The target is a bacterial transcriptional regulator of the ArsR family: MKVKHLGQICVGPSISKAEIQKANKVLDKIEEIYEAETFLETLSGETRLKLVLLLQQMKELCVCDMADILGTSVSATSHQLKKLRDTNIVDTRRKSQTIYYSLKDKKKIDNILTTLNLL

The starting binder was a nanobody of 120 residues: QVQLVETGGGLVQAGGSLRLSCAASGNISGILVMGWFRQAPGKQRELVAAILLSGITKYADSVKGRFTISRDNTKGSVYLQMNSLKPEDTAVYYCAAKSLRGSFTEYAYWGRGTQVTVSS

This is the structural model for those sequences.
């Protein structure tokens, strides 16, 4: 079967039935794919990626310090941190009247940031 | 918004040592990474060493074991101790920084450079 697309001719299938079945098994992980998509989408925000980088470098920080370091408002920083918390990228710990943020899975973040050449 | 000034370059015999200093001024609170680059005549600028806010360091293979980078986060200063110098270390050395307040995927701030010349 020939299919023309963007000036290219595709003649398929060119792979075996066994190879197709192997590829389909990879896609059986629908829930993991959705979770990965959500995780990557959350990290694609410049401010959220900067916050993750900062929290990777520091054990924990309050929103005011993070806002000061990034040069953004406390309100905008808090909004971005909520997105990170809602997707389980950060945890919070209350000490007195202050909320401190930290990475929930630092090893996972270390691996990702290293792969992206951000460490 | 961040200004970087290098000092400590000069002429030294092979096998000798030099210590480079980089003073940062301006809004240094957002600096995530500070590093040293070098450029020899006719060659591309290359990373020599970098130090992150956490203290994690990275080195070019050609300088591992001979060069040591260190940083004073409170002063925004970075230092490069260069030992066992070789003629191939001859270059202009540049201090550079990445800041979270701007594009953090590139070194956005650069010093003017300091010449290091290693004679054989």
């Amino acid at each position: 079967m020939k299919v023309k697309h963007l000036g290219q001719i595709c003649v398929g299938p060119s792979i075996s039935k066994a190879e197709i079945q192997k590829a389909n098994k990879v896609l059986d992980k629908i829930e993991e794919i959705y979770e990965a998509e959500t995780f990557l989408e959350t990290l694609s925000g410049e401010t959220r990626l900067k916050l993750v980088l900062l929290l990777q470098q520091m054990k924990e920080l309050c929103v005011c310090d993070m806002a000061d370091i990034l040069g953004t408002s406390v309100s905008a920083t808090s909004h971005q941190l909520k997105k990170l918390r809602d997707t389980n990228i950060v945890d919070t710990r209350r000490k007195s009247q202050t909320i401190y943020y930290s990475l929930k899975d630092k090893k996972k973040i270390d691996n990702i940031l290293t792969t992206l050449n951000l460490l | 918004q961040v200004q970087l000034v290098e000092t400590g370059g000069g002429l030294v015999q092979a096998g000798g040592s030099l210590r480079l200093s980089c003073a940062a001024s301006g809004n240094i609170s957002g600096i995530l990474v500070m590093g040293w680059f070098r450029q020899a005549p006719g060659k591309q600028r290359e990373l020599v060493a970098a130090i992150l806010l956490s203290g994690i360091t990275k080195y070019a293979d050609s300088v591992k074991g001979r060069f040591t980078i260190s940083r004073d986060n409170t002063k925004g200063s970075v230092y490069l101790q260069m030992n066992s110098l070789k003629p191939e270390d001859t270059a202009v050395y540049y201090c550079a920084a990445k800041s979270l307040r701007g594009s953090f995927t590139e070194y956005a701030y650069w010093g003017r450079g300091t010449q290091v010349t290693v004679s054989s």

The site lay mostly on helices, which supplied the target's L49, K50, L53, L54, Q57, D68, I69 and L70, while loops added M58, G71, L118 and L119. It was a leucine-rich surface with a few polar side chains and exposed backbone groups. The nanobody's CDR1 and CDR2 loops met it around Q57, and CDR3 reached toward K50 and the stretch from D68 to G71. Residues are numbered sequentially along each chain, not by an antibody scheme.

All structures and outcomes here were computed rather than measured, with each effect judged by comparing predicted interfaces. Every round made its substitutions on the reference, meaning the best design up to that point.

Round 1 tried S54→N in CDR2. The serine lay against the target's Q57 and hydrogen-bonded to it through both backbone and side chain. The variant scored below the reference, and no reliable binding pose emerged. Asparagine is polar too, but its amide is larger and reaches farther than a hydroxyl, so it may not have suited such a close pairing.

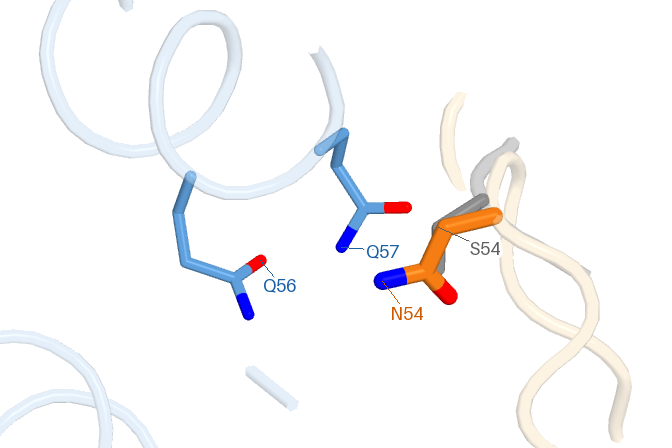
S54→N near the target's Q56 and Q57, with the old side chain in gray, the new one in orange and target residues in blue. The close-ups each come from a single predicted structure, whose polar contacts are dashed; the text follows the consensus of the predictions, so the two can differ.

Round 2 made F104→G in CDR3, where the phenyl ring rested against the target's L49, K50, L53 and L118. This scored below the reference, and the nanobody could not be placed with confidence. Glycine probably left that largely hydrophobic patch uncovered, and it may also have loosened the loop.

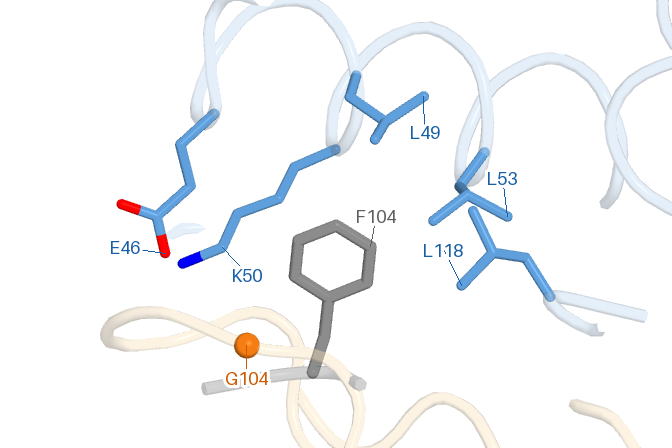
F104→G laid onto the earlier design's pose, with the target's L49, K50, L53 and L118.

In round 3, E106→L replaced a CDR3 glutamate that had no consistent contact with the target. The score was about level with the reference, so the glutamate stayed. Leucine found no steady partner either, though the binder's R101 lost its hydrogen bond to the target's I69 backbone. A hydrophobic side chain presumably has little to offer without a surface to cover.

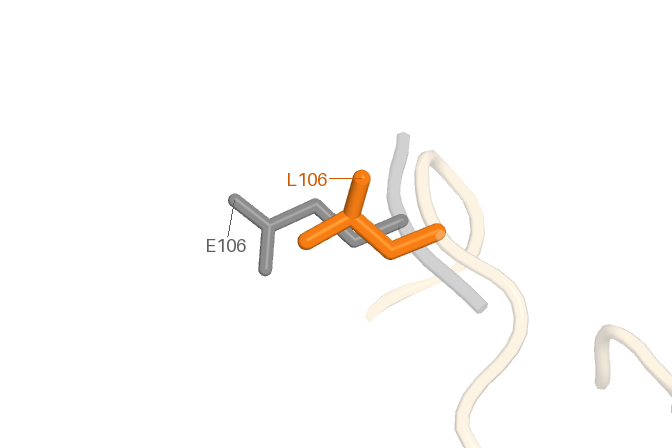
E106→L, with no target residue near enough to be drawn.

Round 4 combined S29→V + L53→S. In CDR1, S29 only grazed the target's D68 and I69. In CDR2, the binder's L53 leaned on the target's Q57 and M58, and its backbone hydrogen-bonded to Q57. The pair scored below the reference and gave no dependable pose. Losing the leucine's packing is a plausible cause, but the effects of the two substitutions could not be separated.

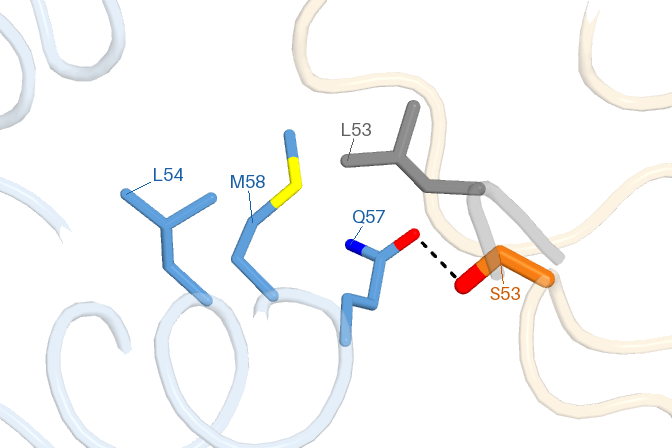
L53→S beside the target's L54, Q57 and M58.

Round 5 changed that same leucine alone, with L53→N, again altering the side chain that met the target's Q57 and M58. The result was a score below the reference, with the pose uncertain. Asparagine is close to leucine in shape but polar, which suggests that the spot next to the methionine favored a nonpolar partner.

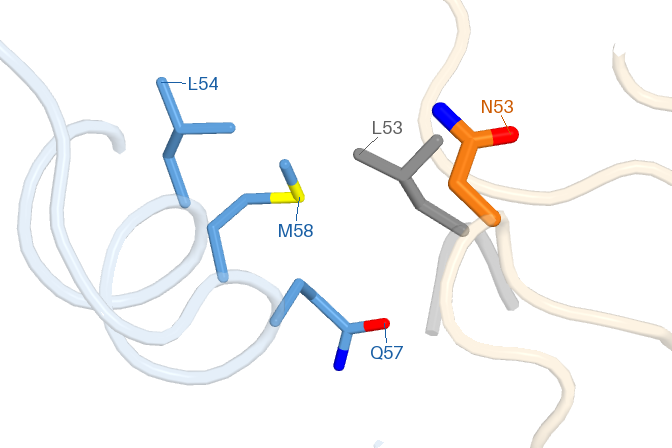
L53→N laid onto the earlier design's pose, near the target's L54, Q57 and M58.

Round 6 turned to CDR3 with R101→T. The arginine stretched along the target's L70 and G71 and hydrogen-bonded to the backbone of D68 and I69. Threonine scored below the reference, and no convincing complex was predicted. Its short, branched side chain was probably unable to reach those backbone groups.

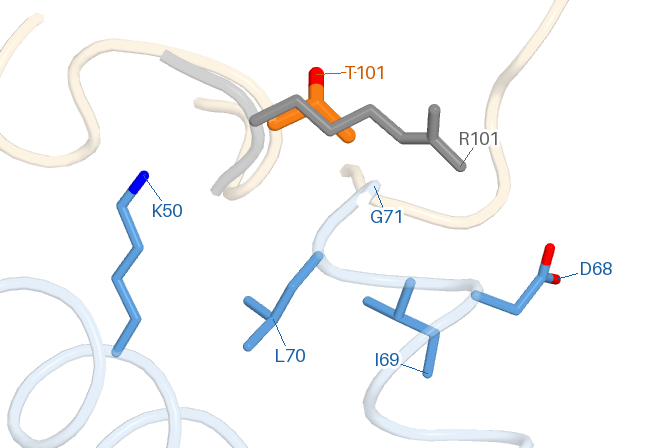
R101→T, with the target's K50 and the stretch from D68 to G71.

Round 7 tested G30→S in CDR1, at a glycine that just brushed the target's I69. This variant scored above the reference and took its place. The serine formed a hydrogen bond to the I69 backbone, which likely explains the gain. A small polar side chain can turn a near miss into a specific contact while taking up little room.

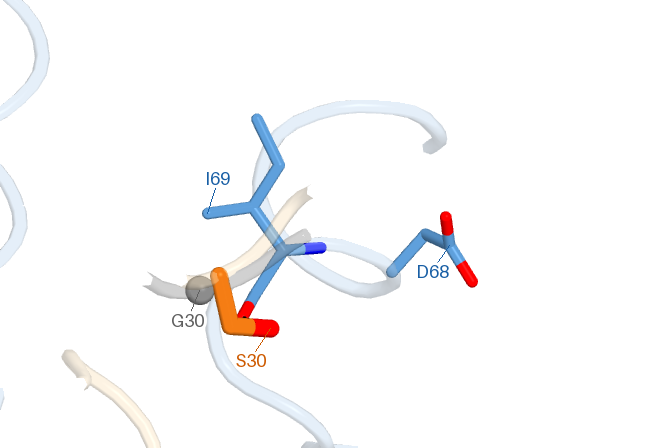
G30→S next to the target's D68 and I69.

With S30 carried forward, round 8 made S54→L at the serine hydrogen-bonded to the target's Q57. It scored far below the reference, leaving no trustworthy pose. Leucine adds bulk and has no side-chain group that can hydrogen-bond. Together with the asparagine result, this suggested a position that needed to be small as well as polar.

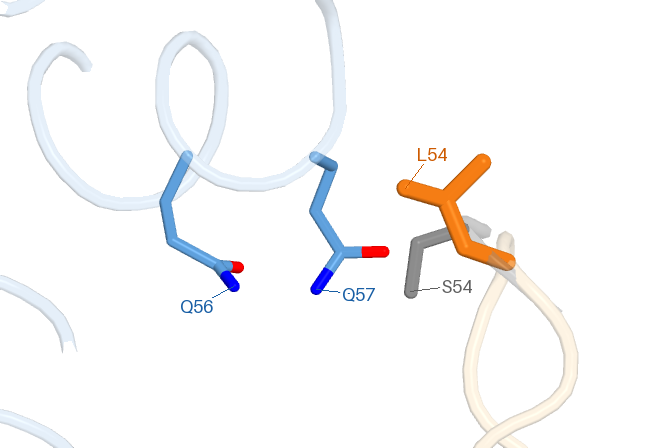
S54→L near the target's Q56 and Q57.

Round 9 paired L32→P + L53→F. Both binder leucines, in CDR1 and CDR2 respectively, sat against the target's Q57, and L53 also touched M58. The score fell far below the reference, and the binding arrangement was unresolved. Proline could have distorted CDR1, or the rigid phenyl ring could have crowded its neighbors, but neither can be blamed individually.

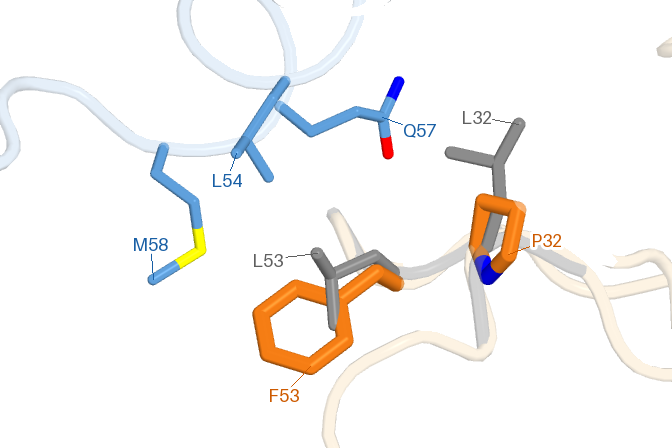
L53→F + L32→P laid onto the earlier design's pose, with the target's L54, Q57 and M58.

Round 10 introduced L52→W in CDR2, where the leucine touched the target's Q57 and its C-terminal L119. Tryptophan scored above the reference, and this design became the new one to beat. The same target residues remained in contact, so no new partner explained the gain. The broad indole ring may simply have covered them more fully.

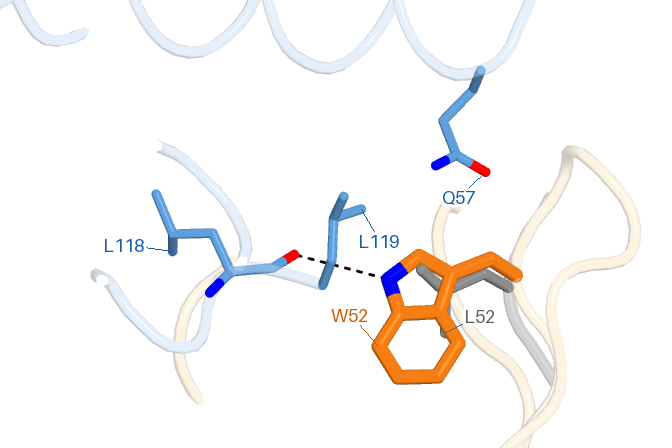
L52→W among the target's Q57, L118 and L119.

Round 11, built on S30 and W52, made I56→L + F104→I. The binder's I56 in CDR2 had only a glancing contact with the target's Q56, while F104 covered L49, K50, L53 and L118. Together they scored above the reference, and both were kept. The new L56 lightly touched the target's L119, and I104 held on to K50, L53 and L118 but not L49. Elsewhere, the binder's L100 stopped packing against K50, and R101 lost a salt bridge with D68. These contacts do not explain the improvement, and neither substitution can take the credit alone. Position 104 evidently did not have to be aromatic.

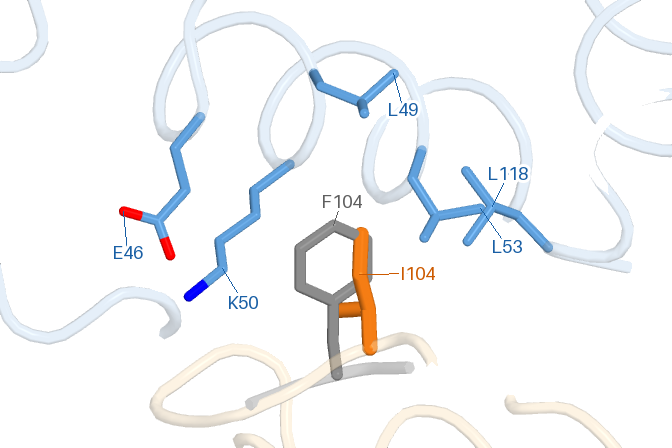
F104→I facing the target's L49, K50, L53 and L118.

Round 12 tried R101→W, replacing the arginine that bonded to the target's D68 and I69 backbone and lay along L70 and G71. This scored far below the reference. Tryptophan kept the packing and the I69 bond, but not the bond to D68. In addition, the binder's S30 lost its own bond to I69, and L100 came away from the target's L54. The bulky ring seems to have disturbed the contacts around it.

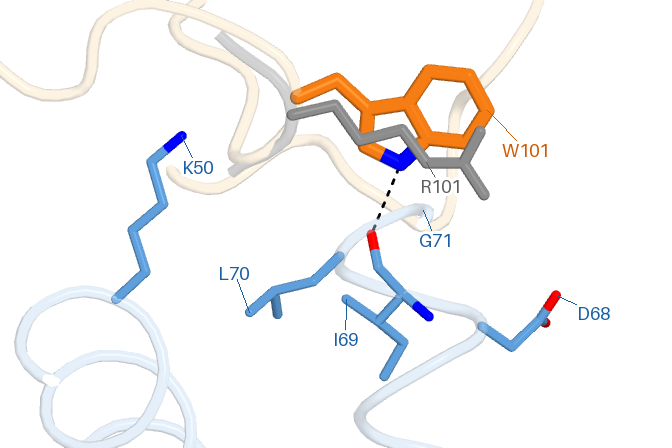
R101→W, with the target's K50, D68, I69, L70 and G71.

In round 13, the substitutions were S54→T + T105→A. S54 was the hydrogen-bonding partner of the target's Q57, whereas T105 in CDR3 only skimmed L118. The combination scored far below the reference and yielded no credible pose. Threonine retains a hydroxyl, but its extra methyl group may have been too much for position 54. That would fit the asparagine and leucine results, although the alanine could also have contributed.

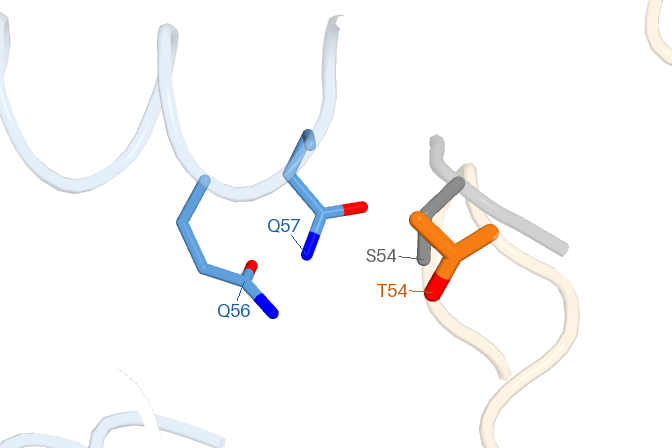
S54→T near the target's Q56 and Q57.

Round 14 made L32→Q, at a CDR1 leucine that by then touched the target's L53 as well as Q57. Its score landed far below the reference. Glutamine still met the target's L53 but lost Q57, and a new hydrogen bond from the binder's W52 to the L118 backbone did not make up the difference. A polar amide was probably a poor fit against the target's leucine.

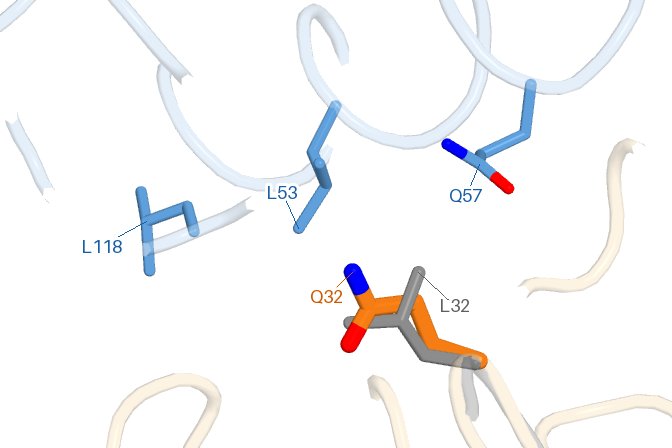
L32→Q with the target's L53, Q57 and L118.

Round 15 tested R101→Q at the arginine running along the target's D68 to G71. The variant scored about the same as the reference, which kept its arginine. Glutamine preserved the hydrogen bond to the I69 backbone and the packing on L70 and G71, while giving up the bond to D68. Neither that bond nor the positive charge appeared essential, provided the side chain was slender, fairly long and able to donate a hydrogen bond.

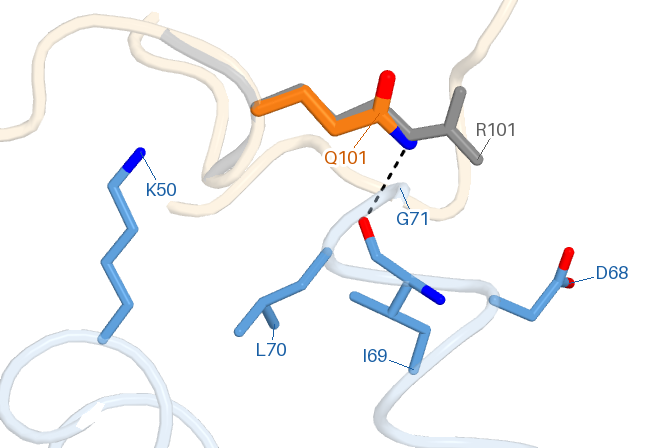
R101→Q alongside the target's D68, I69, L70 and G71.

Round 16 put R101→L at the same position, with its backbone bonds to the target's D68 and I69 and its contacts with L70 and G71. Leucine scored below the reference. It still touched L70, but the hydrogen bonds and the G71 contact were gone. Set against glutamine, this suggested that hydrophobic contact could not stand in for a polar tip reaching the target's backbone.

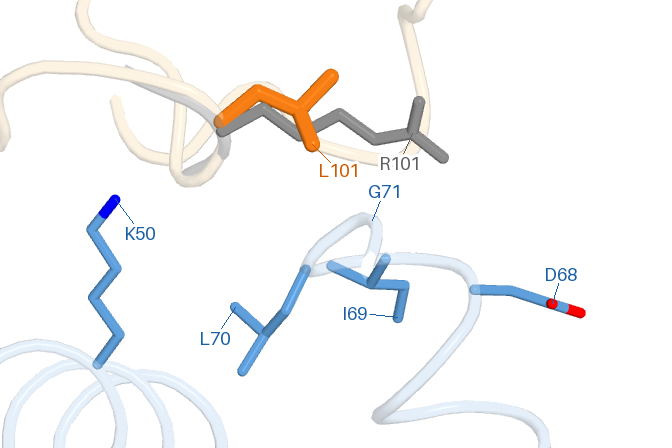
R101→L alongside the target's D68, I69, L70 and G71.

Round 17 made S29→T in CDR1, where the serine was at the fringe of the target's I69. The score was essentially unchanged, and the substitution was not kept. Threonine made the same faint contact, so its added methyl group apparently had little to meet.

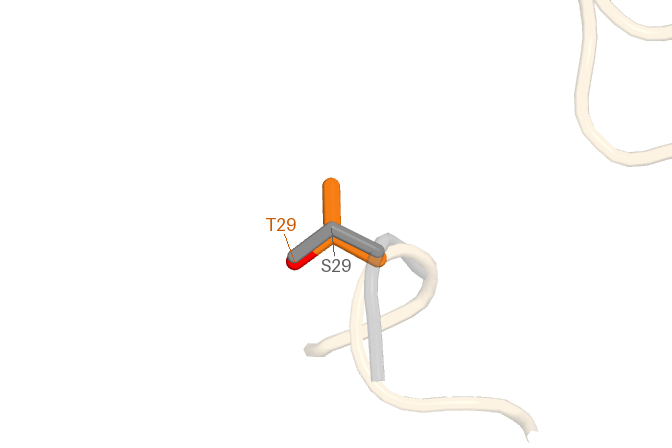
S29→T, with no target residue within drawing range.

Round 18 tried W52→G, at the tryptophan resting on the target's Q57 and L119. The design scored far below the reference, with no well-defined pose. Removing the side chain likely left a gap and made CDR2 more flexible. Across glycine, leucine and tryptophan, larger hydrophobic side chains had done better here.

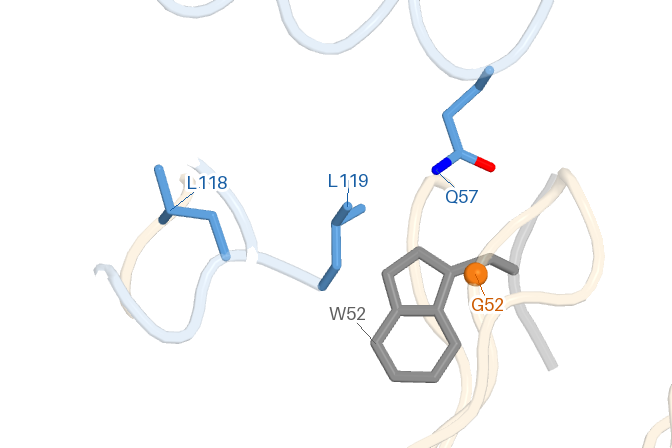
W52→G near the target's Q57, L118 and L119.

Round 19 made S29→G, at the serine that lightly brushed the target's I69. It scored on a par with the reference, which stayed as it was. Glycine kept the marginal contact. With serine, threonine and glycine performing alike, this side chain seemed to matter little, in contrast to its neighbor at position 30.

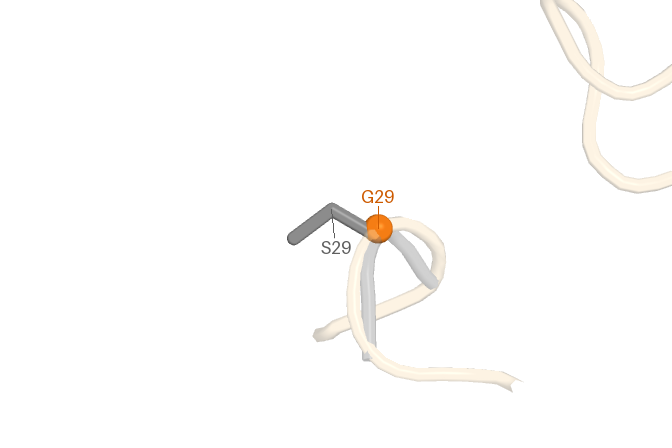
S29→G, with no target residue close enough to show.

The best design overall was the one from round 11, carrying G30→S + L52→W + I56→L + F104→I. It scored far above the starting nanobody, although confidence in its predicted interface was only moderate and its binding remained untested.

Its sequence was: QVQLVETGGGLVQAGGSLRLSCAASGNISSILVMGWFRQAPGKQRELVAAIWLSGLTKYADSVKGRFTISRDNTKGSVYLQMNSLKPEDTAVYYCAAKSLRGSITEYAYWGRGTQVTVSS

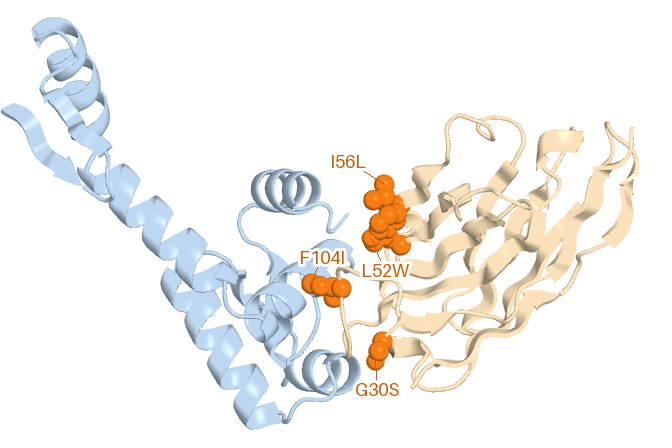
The whole final complex, with the target in pale blue, the binder in pale orange and the side chains that differ from the start as orange spheres.

For this target, the predictions favor a binder that closely surrounds Q57. That means a large hydrophobic side chain at binder position 52, with tryptophan the best of those tried, leucines at 32 and 53, and a small hydrogen-bonding serine at 54. Position 104 needs a hydrophobic side chain, such as isoleucine or phenylalanine, over the target's K50, L53 and L118. The exposed backbone around the target's I69 calls for hydrogen-bond donors: serine at binder position 30, and a long, slender residue such as arginine or glutamine at 101. The modelled interface also includes bonds from the binder's L100 and G102 backbone to the target's K50, and from the binder's K58 to the L119 backbone, though those positions were never varied.

The predictions argue against glycine at binder positions 52 and 104, polar replacements at 32 and 53, anything larger than serine at 54, and short, bulky or purely nonpolar side chains at 101. Positions 29 and 106, at or beyond the edge of the interface, appear to offer some freedom but little to gain.